# What Suits the YbaB/EbfC Protein of Micromonospora? A Binder Examined Change by Change

The target is a YbaB/EbfC family DNA-binding protein from Micromonospora, possibly one domain of it.

Target sequence: MTGPNGNAPTGDVMAQLMERMREQLSRGEELRTRLAGLTGRAESEDGLVRVACTAEDPAHELHLDPRALRLPATDLAELIADLLRKARADLQRETSEALRELTGPAGPEALVHDPAAAQAKLAQLNDLVSGPLRESTQMLERLRRQLGV

Starting binder, a minibinder of 93 residues: NNDLAFLILIIIYINNLLNYLKELIELMKEFIEEIAKQLDDADDEEEKEELKEKLRQAEKFLENLQKMQDNLKKALKKKEKEKKEAKKKKKKD

Structure prediction before any mutation:
């Protein structure tokens, strides 16, 4: 570690630690993009009614096959409302699973209630560190070329 | 928004980053001490100037690491406070 040639091994350990930090932030930024693209979906048993939601649009997609209009209006309205609730629950599950990728198996099994807020807060956290980390990476590369770190 | 599940996950994420950063800061402090010893022992003027520049760059790098550490510690403290508030609201129903 430290000796006549110790600077080179120390630099390698520093580079490994910097790379682990960069990988963690990269996973967080990739997941932020994935969260923005997540869609919760649900459909009726016969497939005649399909719905989708996103974090920002609860009624992102509604597809009705004309055969679904055979239902009385109150039954169809109730079915659509139930499907929208199921689509939102599906979105919440997908969001929770994606965020647990940041923490690994130790993360809680609890459902994230507000996917849009979670996405925004993750972005704010990643922004707090990304600039200083990028600067530090450039500094480490200069040190390794000149100093053997 | 004080979503308890999200707060728990993000606190773990911040702690993971702080663990890597703590080790890196310790290694960098040791490296700076070694450069300072080499500078004290140097006789050649050209070697002294190289070591002074190395030391300056290493100290700047450490300063940036400590800035990141301070930012993450502040964020952690804020999220821990928000977690306590979310737990209290959940118990009130």
């Amino acid at each position: 570690m430290t000796g006549p040639n110790g600077n080179a091994p120390t630099g390698d350990v520093m580079a490994q630690l910097m790379e682990r930090m960069r990988e963690q932030l990269s996973r967080g930024e990739e997941l932020r993009t994935r969260l923005a693209g997540l869609t919760g979906r649900a459909e009726s048993e016969d497939g005649l009614v399909r719905v989708a939601c996103t974090a920002e649009d609860p009624a992102h997609e509604l597809h009705l096959d004309p055969r679904a209009l055979r239902l009385p209006a109150t039954d169809l309205a109730e079915l659509i409302a139930d499907l929208l609730r199921k689509a939102r629950a599906d979105l919440q599950r997908e969001t929770s699973e994606a965020l647990r990728e940041l923490t690994g198996p130790a993360g809680p099994e609890a459902l994230v209630h507000d996917p849009a807020a979670a996405q925004a807060k993750l972005a704010q956290l990643n922004d707090l560190v990304s600039g200083p980390l990028r600067e530090s990476t450039q500094m480490l590369e200069r040190l390794r070329r000149q100093l053997g770190v | 928004n004080n979503d308890l599940a999200f707060l728990i996950l993000i606190i773990i994420y911040i702690n993971n980053l702080l663990n890597y950063l703590k080790e890196l800061i310790e290694l960098m402090k040791e490296f700076i001490e070694e450069i300072a010893k080499q500078l004290d022992d140097a006789d050649d003027e050209e070697e002294k100037e190289e070591l002074k520049e190395k030391l300056r760059q290493a100290e700047k790098f450490l300063e940036n690491l400590q800035k990141m550490q301070d930012n993450l510690k502040k964020a952690l403290k804020k999220k821990e406070k928000e977690k306590k508030e979310a737990k209290k609201k959940k118990k009130k129903d």

Every structure and every outcome below is computed, by predicting the complex and scoring its interface; none is measured.

## D3S and L9Q

The parent here is the starting binder. Its Asp3, in the loop before helix 1, sits against the target's Val112 and His113 and hydrogen-bonds to the backbone of His113. Its Leu9, on helix 1, lies against target Leu99, Thr103 and Pro108. What happens when Asp3 becomes serine and Leu9 becomes glutamine?

Result: the design ranks worse, and the parent stays. Ser3 makes no steady contact, and Gln9 keeps only Thr103. Binder Phe31 also loses target Asn7. Probably a polar glutamine suits this largely greasy patch poorly, though the two changes share the blame.

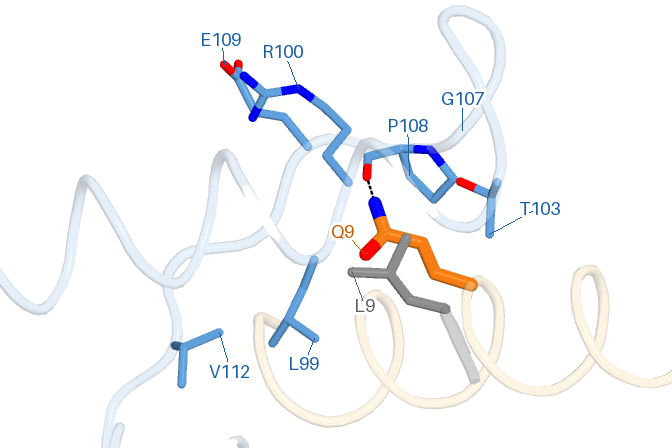
Close-up of L9Q, with the old side chain in gray, the new one in orange and target residues including Leu99, Thr103 and Pro108 in blue. These views use one predicted model apiece and draw its polar contacts as dashes; a bond that most other predictions lack is treated as absent in the text.

## A58F and F61Y

Now helix 2 of the same parent. Ala58 only grazes target Leu143, while Phe61 nestles among Met18, Ser136, Met139 and Leu140. Is there room for a phenylalanine at 58, together with a tyrosine at 61?

Result: this design scores far below the parent, which is kept. The model gives no reliable placement for either new side chain, so there are no new contacts to read. Crowding is a possible cause, since phenylalanine is much larger than alanine, but F61Y cannot be cleared.

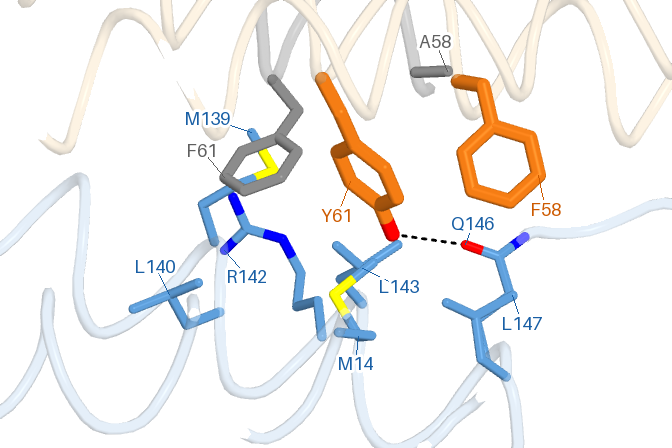
Close-up of F61Y and A58F, with target residues Met139, Leu140 and Leu143 among those drawn.

## I12N, Y13D and F61Q

In the parent, Ile12 touches target Thr103. Tyr13, next to it on helix 1, meets Gln24, Leu102 and Leu125 and hydrogen-bonds to Asn126. Phe61 keeps the helix 2 contacts just described. Can this interface accept asparagine, aspartate and glutamine at the three positions?

Result: the combination is computed to be highly unfavorable, and the parent stands. Again no trustworthy placement emerges. The likely reason is polarity: three largely hydrophobic side chains give way to polar or charged ones, beside target residues that are mostly greasy.

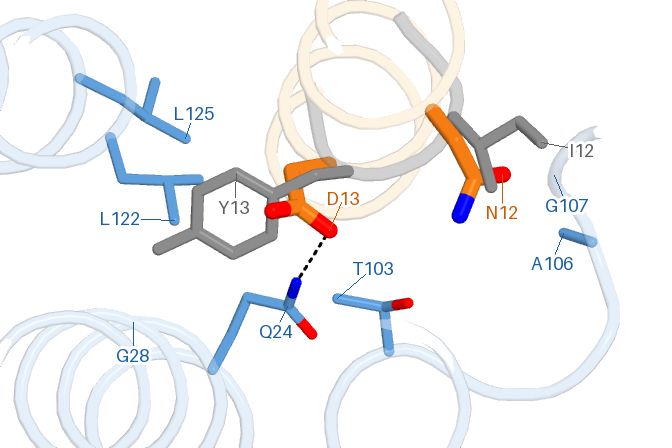
Close-up of Y13D and I12N, with target residues Gln24, Thr103, Leu122 and Leu125 among those drawn.

## D3E, F31M and K90A

Asp3 holds the target's 112–113 loop, as before. Phe31, further along helix 1, touches target Asn7, Met14 and Leu147. Lys90, near the end of helix 2, has no steady contact. What if they become glutamate, methionine and alanine?

Result: predicted affinity decreases, so the parent is unchanged. The new side chains cannot be placed with confidence, and the contacts do not say which change matters.

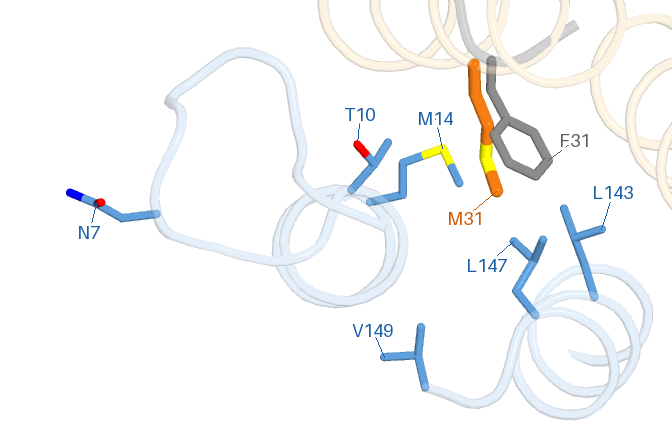
Close-up of F31M, with target residues Asn7, Met14 and Leu147 among those drawn.

## F31M and M68F

The methionine at 31 returns, in different company. Met68, on helix 2, touches target Pro132 and Leu133, and here it becomes phenylalanine. Does the new partner alter the verdict on the parent's Phe31?

Result: the design is predicted to bind far more tightly, and it becomes the new parent, carrying Met31 and Phe68 forward. Met31 keeps Met14 and Leu147 but gives up Asn7. Phe68 keeps both its contacts and adds Val129, which binder Leu72 releases. Elsewhere on the binder, Phe6 gains Leu122, Tyr20 gains Leu17 and Met28 gains Leu143. A larger aromatic side chain at 68 probably covers more greasy surface, but the two changes are not tested apart.

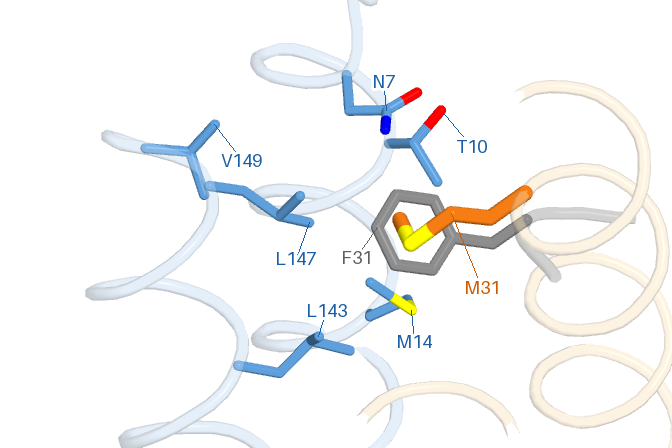
Close-up of F31M, with target residues Asn7, Met14, Leu143 and Leu147 among those drawn.

## N16H, K54Q and A75I

In the new parent, Asn16 lightly touches target Gln24, Lys54 lies along Gln146 and Leu147, and Ala75 brushes Leu128. These look like edge positions. Are histidine, glutamine and isoleucine harmless there?

Result: no; the design ranks far worse and is dropped. No dependable contacts can be read for the new side chains, and nothing in the parent's modest contacts explains so large a fall.

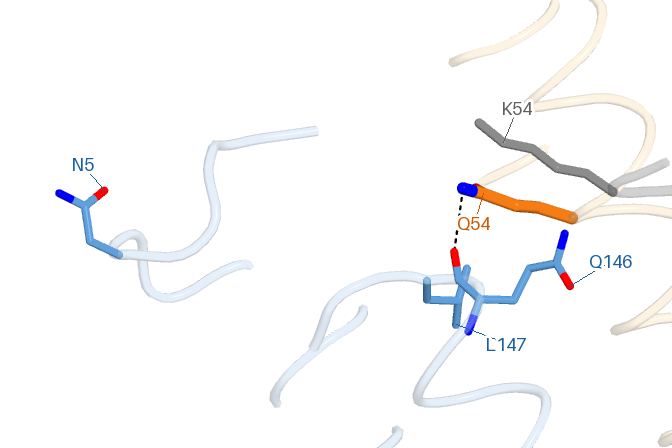
Close-up of K54Q, with target residues Asn5, Gln146 and Leu147 drawn.

## D3E, F6I and Y20I

In this parent Asp3 hydrogen-bonds to the backbone of both His113 and Asp114. Phe6 sits among target Leu99, Ala118, Lys121 and Leu122. Tyr20 meets Leu17, Arg20 and Met21. If Asp3 becomes glutamate while both aromatics become isoleucine, what survives?

Result: the design scores far below the parent, which remains. Glu3 leaves the loop and forms a salt bridge with Lys121. Ile6 keeps only Ala118, whereas Ile20 keeps all three of its contacts. Hydrogen bonds from binder Tyr13 to Asn126 and from binder Asn64 to Glu135 also vanish. Glutamate has the same charge as aspartate but is longer, which may be why it settles elsewhere; its share of the loss is unknown.

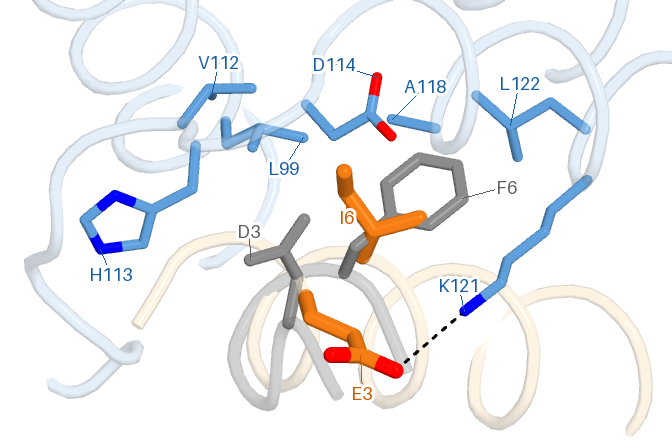
Close-up of F6I and D3E, with target residues His113, Ala118, Lys121 and Leu122 among those drawn.

## Y20F, L27I and F68L

Tyr20 has the contacts just listed. Leu27, on helix 1, rests on target Val13 and Met14, and Phe68 covers Val129, Pro132 and Leu133. All three replacements are hydrophobic. Is that enough?

Result: it is not, for predicted affinity decreases sharply and the parent holds. The new side chains have no reliable placement. Leucine is smaller than the phenylalanine it replaces at 68, which may contribute, but the contacts cannot confirm it.

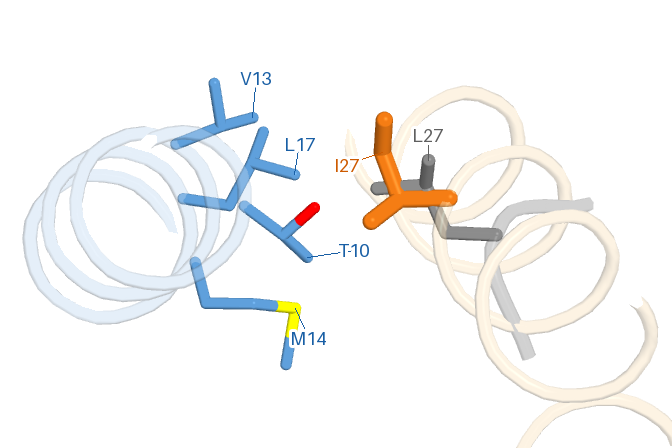
Close-up of L27I, with target residues Thr10, Val13, Met14 and Leu17 drawn.

## A5L, L17Y and K54A

Ala5, at the start of helix 1, reaches only target Pro108. Leu17 touches Met21, Gln24 and Val129, and Lys54 touches Gln146 and Leu147. What do a larger residue at 5, a tyrosine at 17 and a smaller residue at 54 do together?

Result: the design ranks better and becomes the parent, so Leu5, Tyr17 and Ala54 are carried forward. Leu5 now meets Ser96, Leu99, Arg100 and Thr103 as well as Pro108. Tyr17 keeps its contacts and adds a hydrogen bond to the backbone of Leu25. Ala54 keeps Leu147 alone. There are costs too, including the Tyr13 hydrogen bond to Asn126. The extra bulk at 5 plausibly helps, though no design isolates it.

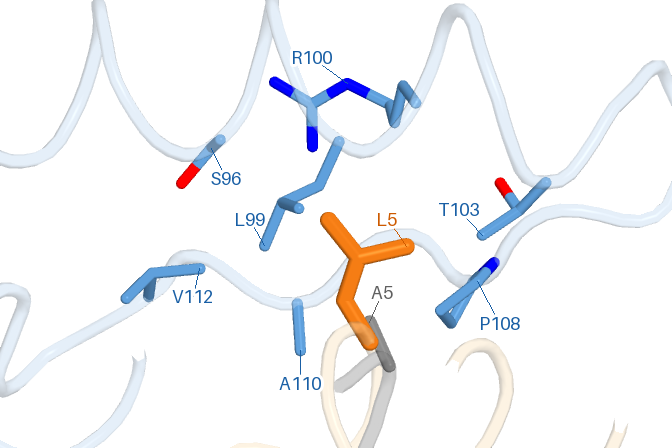
Close-up of A5L, with target residues Ser96, Leu99, Arg100, Thr103 and Pro108 among those drawn.

## F6I, Y20I and E34N

Two familiar changes return, now without D3E. The parent's Phe6 touches target Leu99, Ala118, Lys121 and Leu122, its Tyr20 touches Arg20 and Met21, and its Glu34 just reaches Asn7. Do the isoleucines fare as they did before?

Result: this time the design is computed to be favorable, scoring above the parent and replacing it. Ile6, Ile20 and Asn34 are kept. Ile6 gives up only Leu122, Ile20 gains Leu17, and Asn34 still just reaches Asn7. Nearby, Leu5 gains Val112 and Leu7 gains Lys121. Keeping Asp3 may be what lets the isoleucines succeed, but the parent and the third change also differ from the earlier attempt.

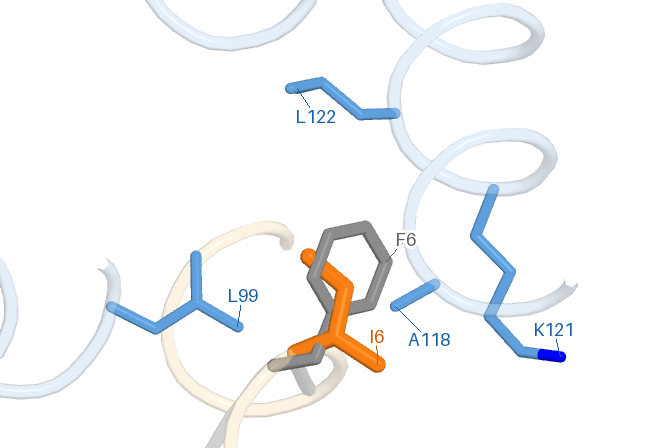
Close-up of F6I, with target residues Leu99, Ala118, Lys121 and Leu122 drawn.

## L27A and E50D

Leu27 lies against target Thr10, Val13 and Met14. Glu50, early in helix 2, hydrogen-bonds to Gln146 through its own backbone. How much is lost when the first shrinks to alanine and the second to aspartate?

Result: almost nothing, as the design ranks level with the parent, which is retained. Ala27 makes only light contact with its neighbors, and Asp50 keeps the bond to Gln146. That bond comes from the backbone, which probably explains why a different side chain leaves it intact. Small gains at Asn16 and Tyr17 may offset the thinner contact at 27.

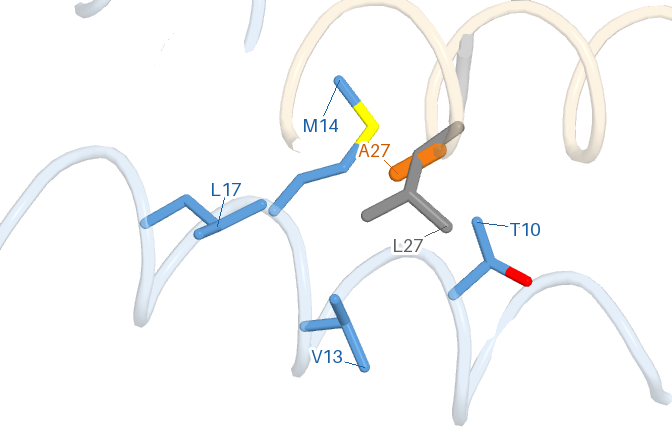
Close-up of L27A, with target residues Thr10, Val13, Met14 and Leu17 drawn.

## I6W and L21W

The parent's Ile6 touches target Leu99, Ala118 and Lys121, and its Leu21 touches Met21. If larger hydrophobic residues have sometimes accompanied gains, what do two tryptophans do?

Result: the design is predicted to bind far more weakly, and the parent stays. The whole binder shifts. Trp6 keeps only Lys121, Trp21 turns to Leu133, and Asp3 loses Val112, His113 and its hydrogen bond to the His113 backbone. Tryptophan is probably too bulky for at least one of these sites.

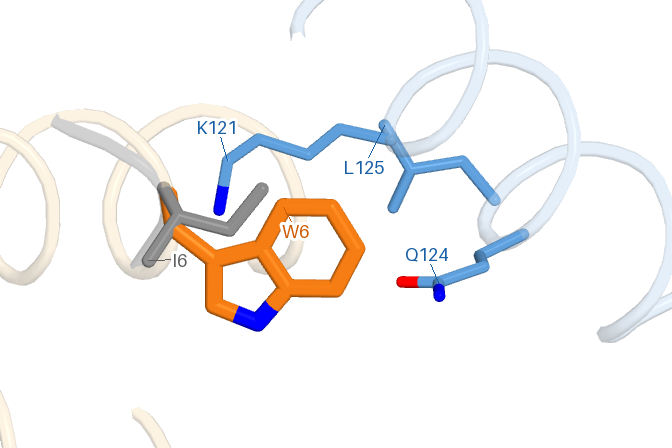
Close-up of I6W, with the old binder laid onto the new pose and target residues Lys121, Gln124 and Leu125 drawn.

## I6A, E23D and L72F

Position 6 now goes the other way, to alanine. Glu23 touches target Leu17 and forms a salt bridge with Arg20, while Leu72 touches Leu128. Can the interface take less bulk at 6, a shorter acid at 23 and a phenylalanine at 72?

Result: it ranks far worse, leaving the parent in place. No new contact can be read with confidence. Alanine offers little surface to the residues around Ile6, a likely but unproven part of the loss.

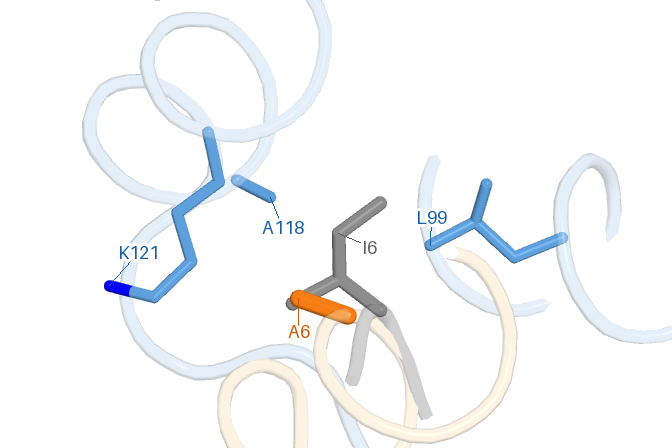
Close-up of I6A, with the variant laid onto the earlier design's pose and target residues Leu99, Ala118 and Lys121 drawn.

## I6L, Q57D and F61L

Ile6 becomes its isomer leucine. Gln57, on helix 2, touches target Gln146 and becomes aspartate. Phe61, which now meets Ser136, Met139 and Leu140, becomes leucine. Would new contacts mean a better design?

Result: they do not, since the design scores below the parent and is set aside. Leu6 even adds Leu122, Asp57 gains a salt bridge with Arg142 and a hydrogen bond to Gln146, and Leu61 keeps all three neighbors. On the other side, Asp3 loses its bond to the Asp114 backbone, Leu5 loses Val112 and Leu7 loses Lys121. The contacts alone do not settle why the balance is negative.

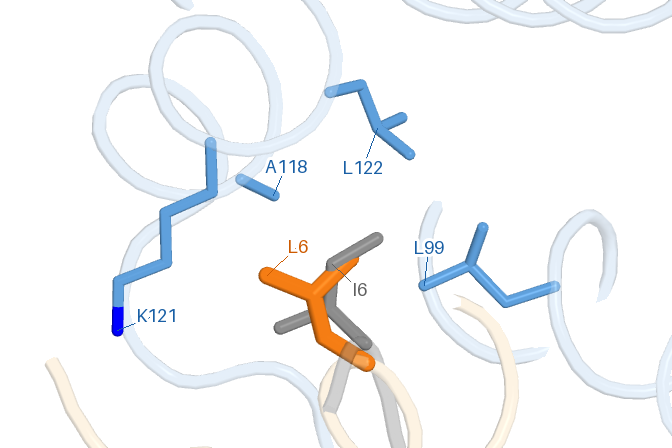
Close-up of I6L, with target residues Leu99, Ala118, Lys121 and Leu122 drawn.

## L5Q, Y17F and E53S

Leu5 lies among target Ser96, Leu99, Arg100, Thr103 and Val112. Tyr17 touches Met21, Gln24 and Val129 and bonds to the Leu25 backbone. Glu53 touches Gln146. Can hydrogen bonds stand in for greasy contact at 5?

Result: predicted affinity decreases, and the parent remains. Gln5 does bond to the backbone of Ala110 and Val112, but it leaves Ser96, Leu99, Arg100 and Thr103. Phe17 keeps its neighbors without the hydrogen bond, as expected for a ring with no hydroxyl. Ser53 bonds to Gln146. Which loss weighs most is open.

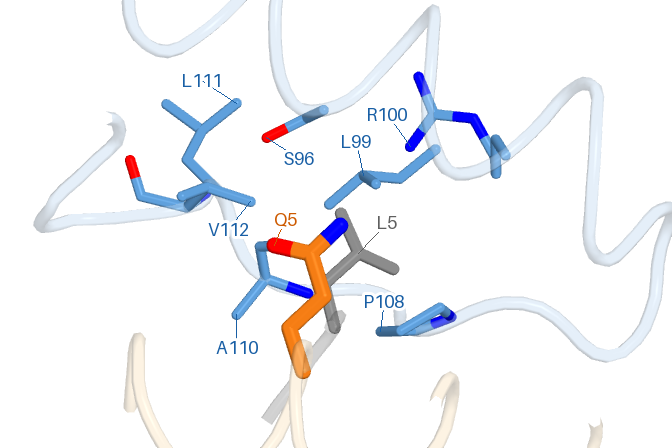
Close-up of L5Q, with target residues Leu99, Arg100, Ala110 and Val112 among those drawn.

## L4F, Y17A and F61I

Leu4 touches target Pro108, and Tyr17 and Phe61 sit as before. What if 4 gains a ring while 17 and 61 lose theirs?

Result: the design ranks far worse than the parent, which is kept. Phe4 still meets only Pro108. Ala17 is reduced to a light touch on Gln24, and Ile61 trades Ser136 for Leu143. The large loss of side chain at 17 is a likely contributor.

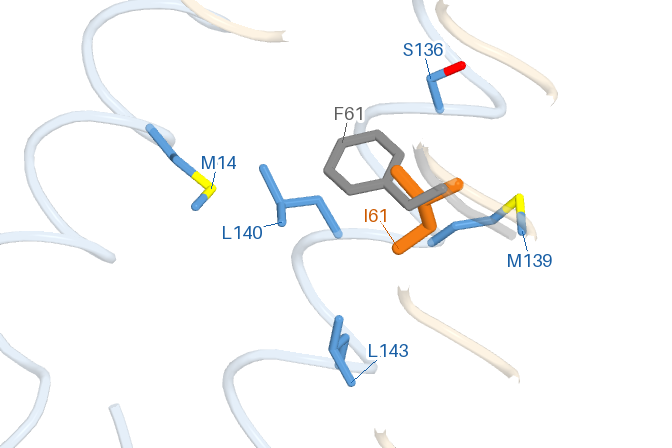
Close-up of F61I, with target residues Ser136, Met139, Leu140 and Leu143 among those drawn.

## M28L and F68M

Met28 touches target Met14 and Leu143. Phe68 touches Met21, Val129 and Pro132, and here reverts to the starting methionine. Does the design miss the ring?

Result: hardly, because it ranks about the same, and the parent is not replaced. Leu28 keeps only Met14, and Met68 only Pro132. Binder Asn64, however, gains hydrogen bonds to Ser136 and to the backbone of Pro132, which may compensate.

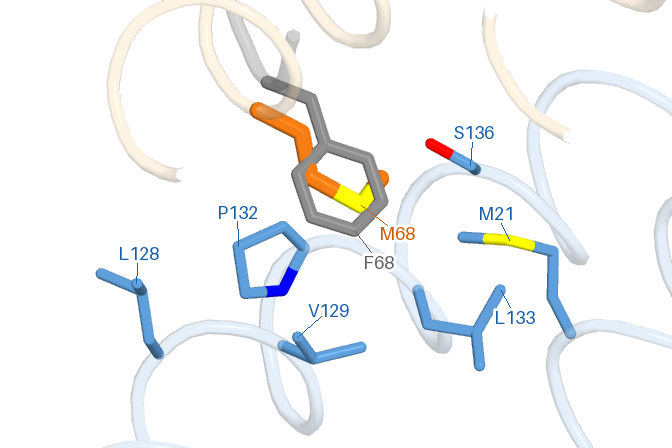
Close-up of F68M, with target residues Met21, Val129, Pro132 and Leu133 among those drawn.

## The Best Design

The best design overall is the one that introduced F6I, Y20I and E34N on top of F31M, M68F, A5L, L17Y and K54A. It ranks far better than the starting binder, and its interface is predicted with confidence.

Final binder: NNDLLILILIIIYINNYLNILKELIELMKEMIENIAKQLDDADDEEEKEELKEALRQAEKFLENLQKFQDNLKKALKKKEKEKKEAKKKKKKD

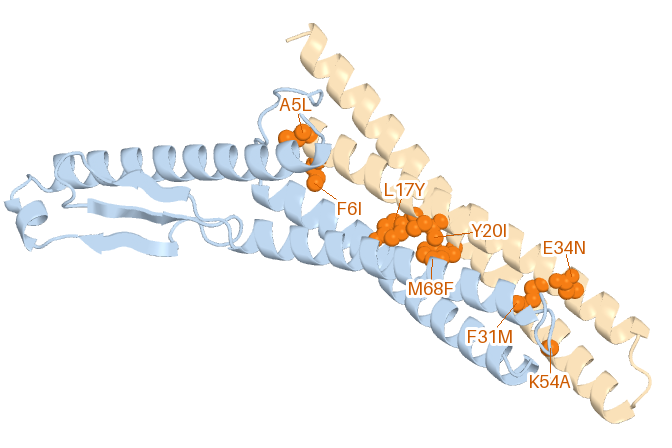
The whole final complex, with the target in pale blue, the binder in pale orange and the side chains that differ from the start as orange spheres.

## What This Target Wants from a Binder

The predictions favor a helix 1 with a continuous greasy face. Leu5 and Ile6 cover the target around Leu99, Ala118 and Lys121, while Tyr17, Ile20 and Leu24 follow its Leu17 to Gln24 stretch. Position 6 seems to want a medium-sized side chain: alanine, leucine and tryptophan all do worse than isoleucine, though always alongside other changes. Position 17 favors tyrosine, whose ring and hydrogen bond both find partners.

Ahead of the helix, Asp3 is worth keeping. Serine and glutamate appear there only in designs that rank worse, never alone. On helix 2, Phe61 looks similarly valuable, since tyrosine, glutamine, leucine and isoleucine all appear in losing combinations. Position 68 is more forgiving: phenylalanine arrives with a large gain, yet a later return to methionine, paired with M28L, costs almost nothing.

What to avoid is polar replacement within the greasy face, and tryptophan at 6 and 21 together. Nor is a new salt bridge or hydrogen bond a promise of improvement, as Glu3, Asp57 and Gln5 show. Because nearly every lesson rests on changes made together, each is best read as a preference of the predictions, to be tested one residue at a time.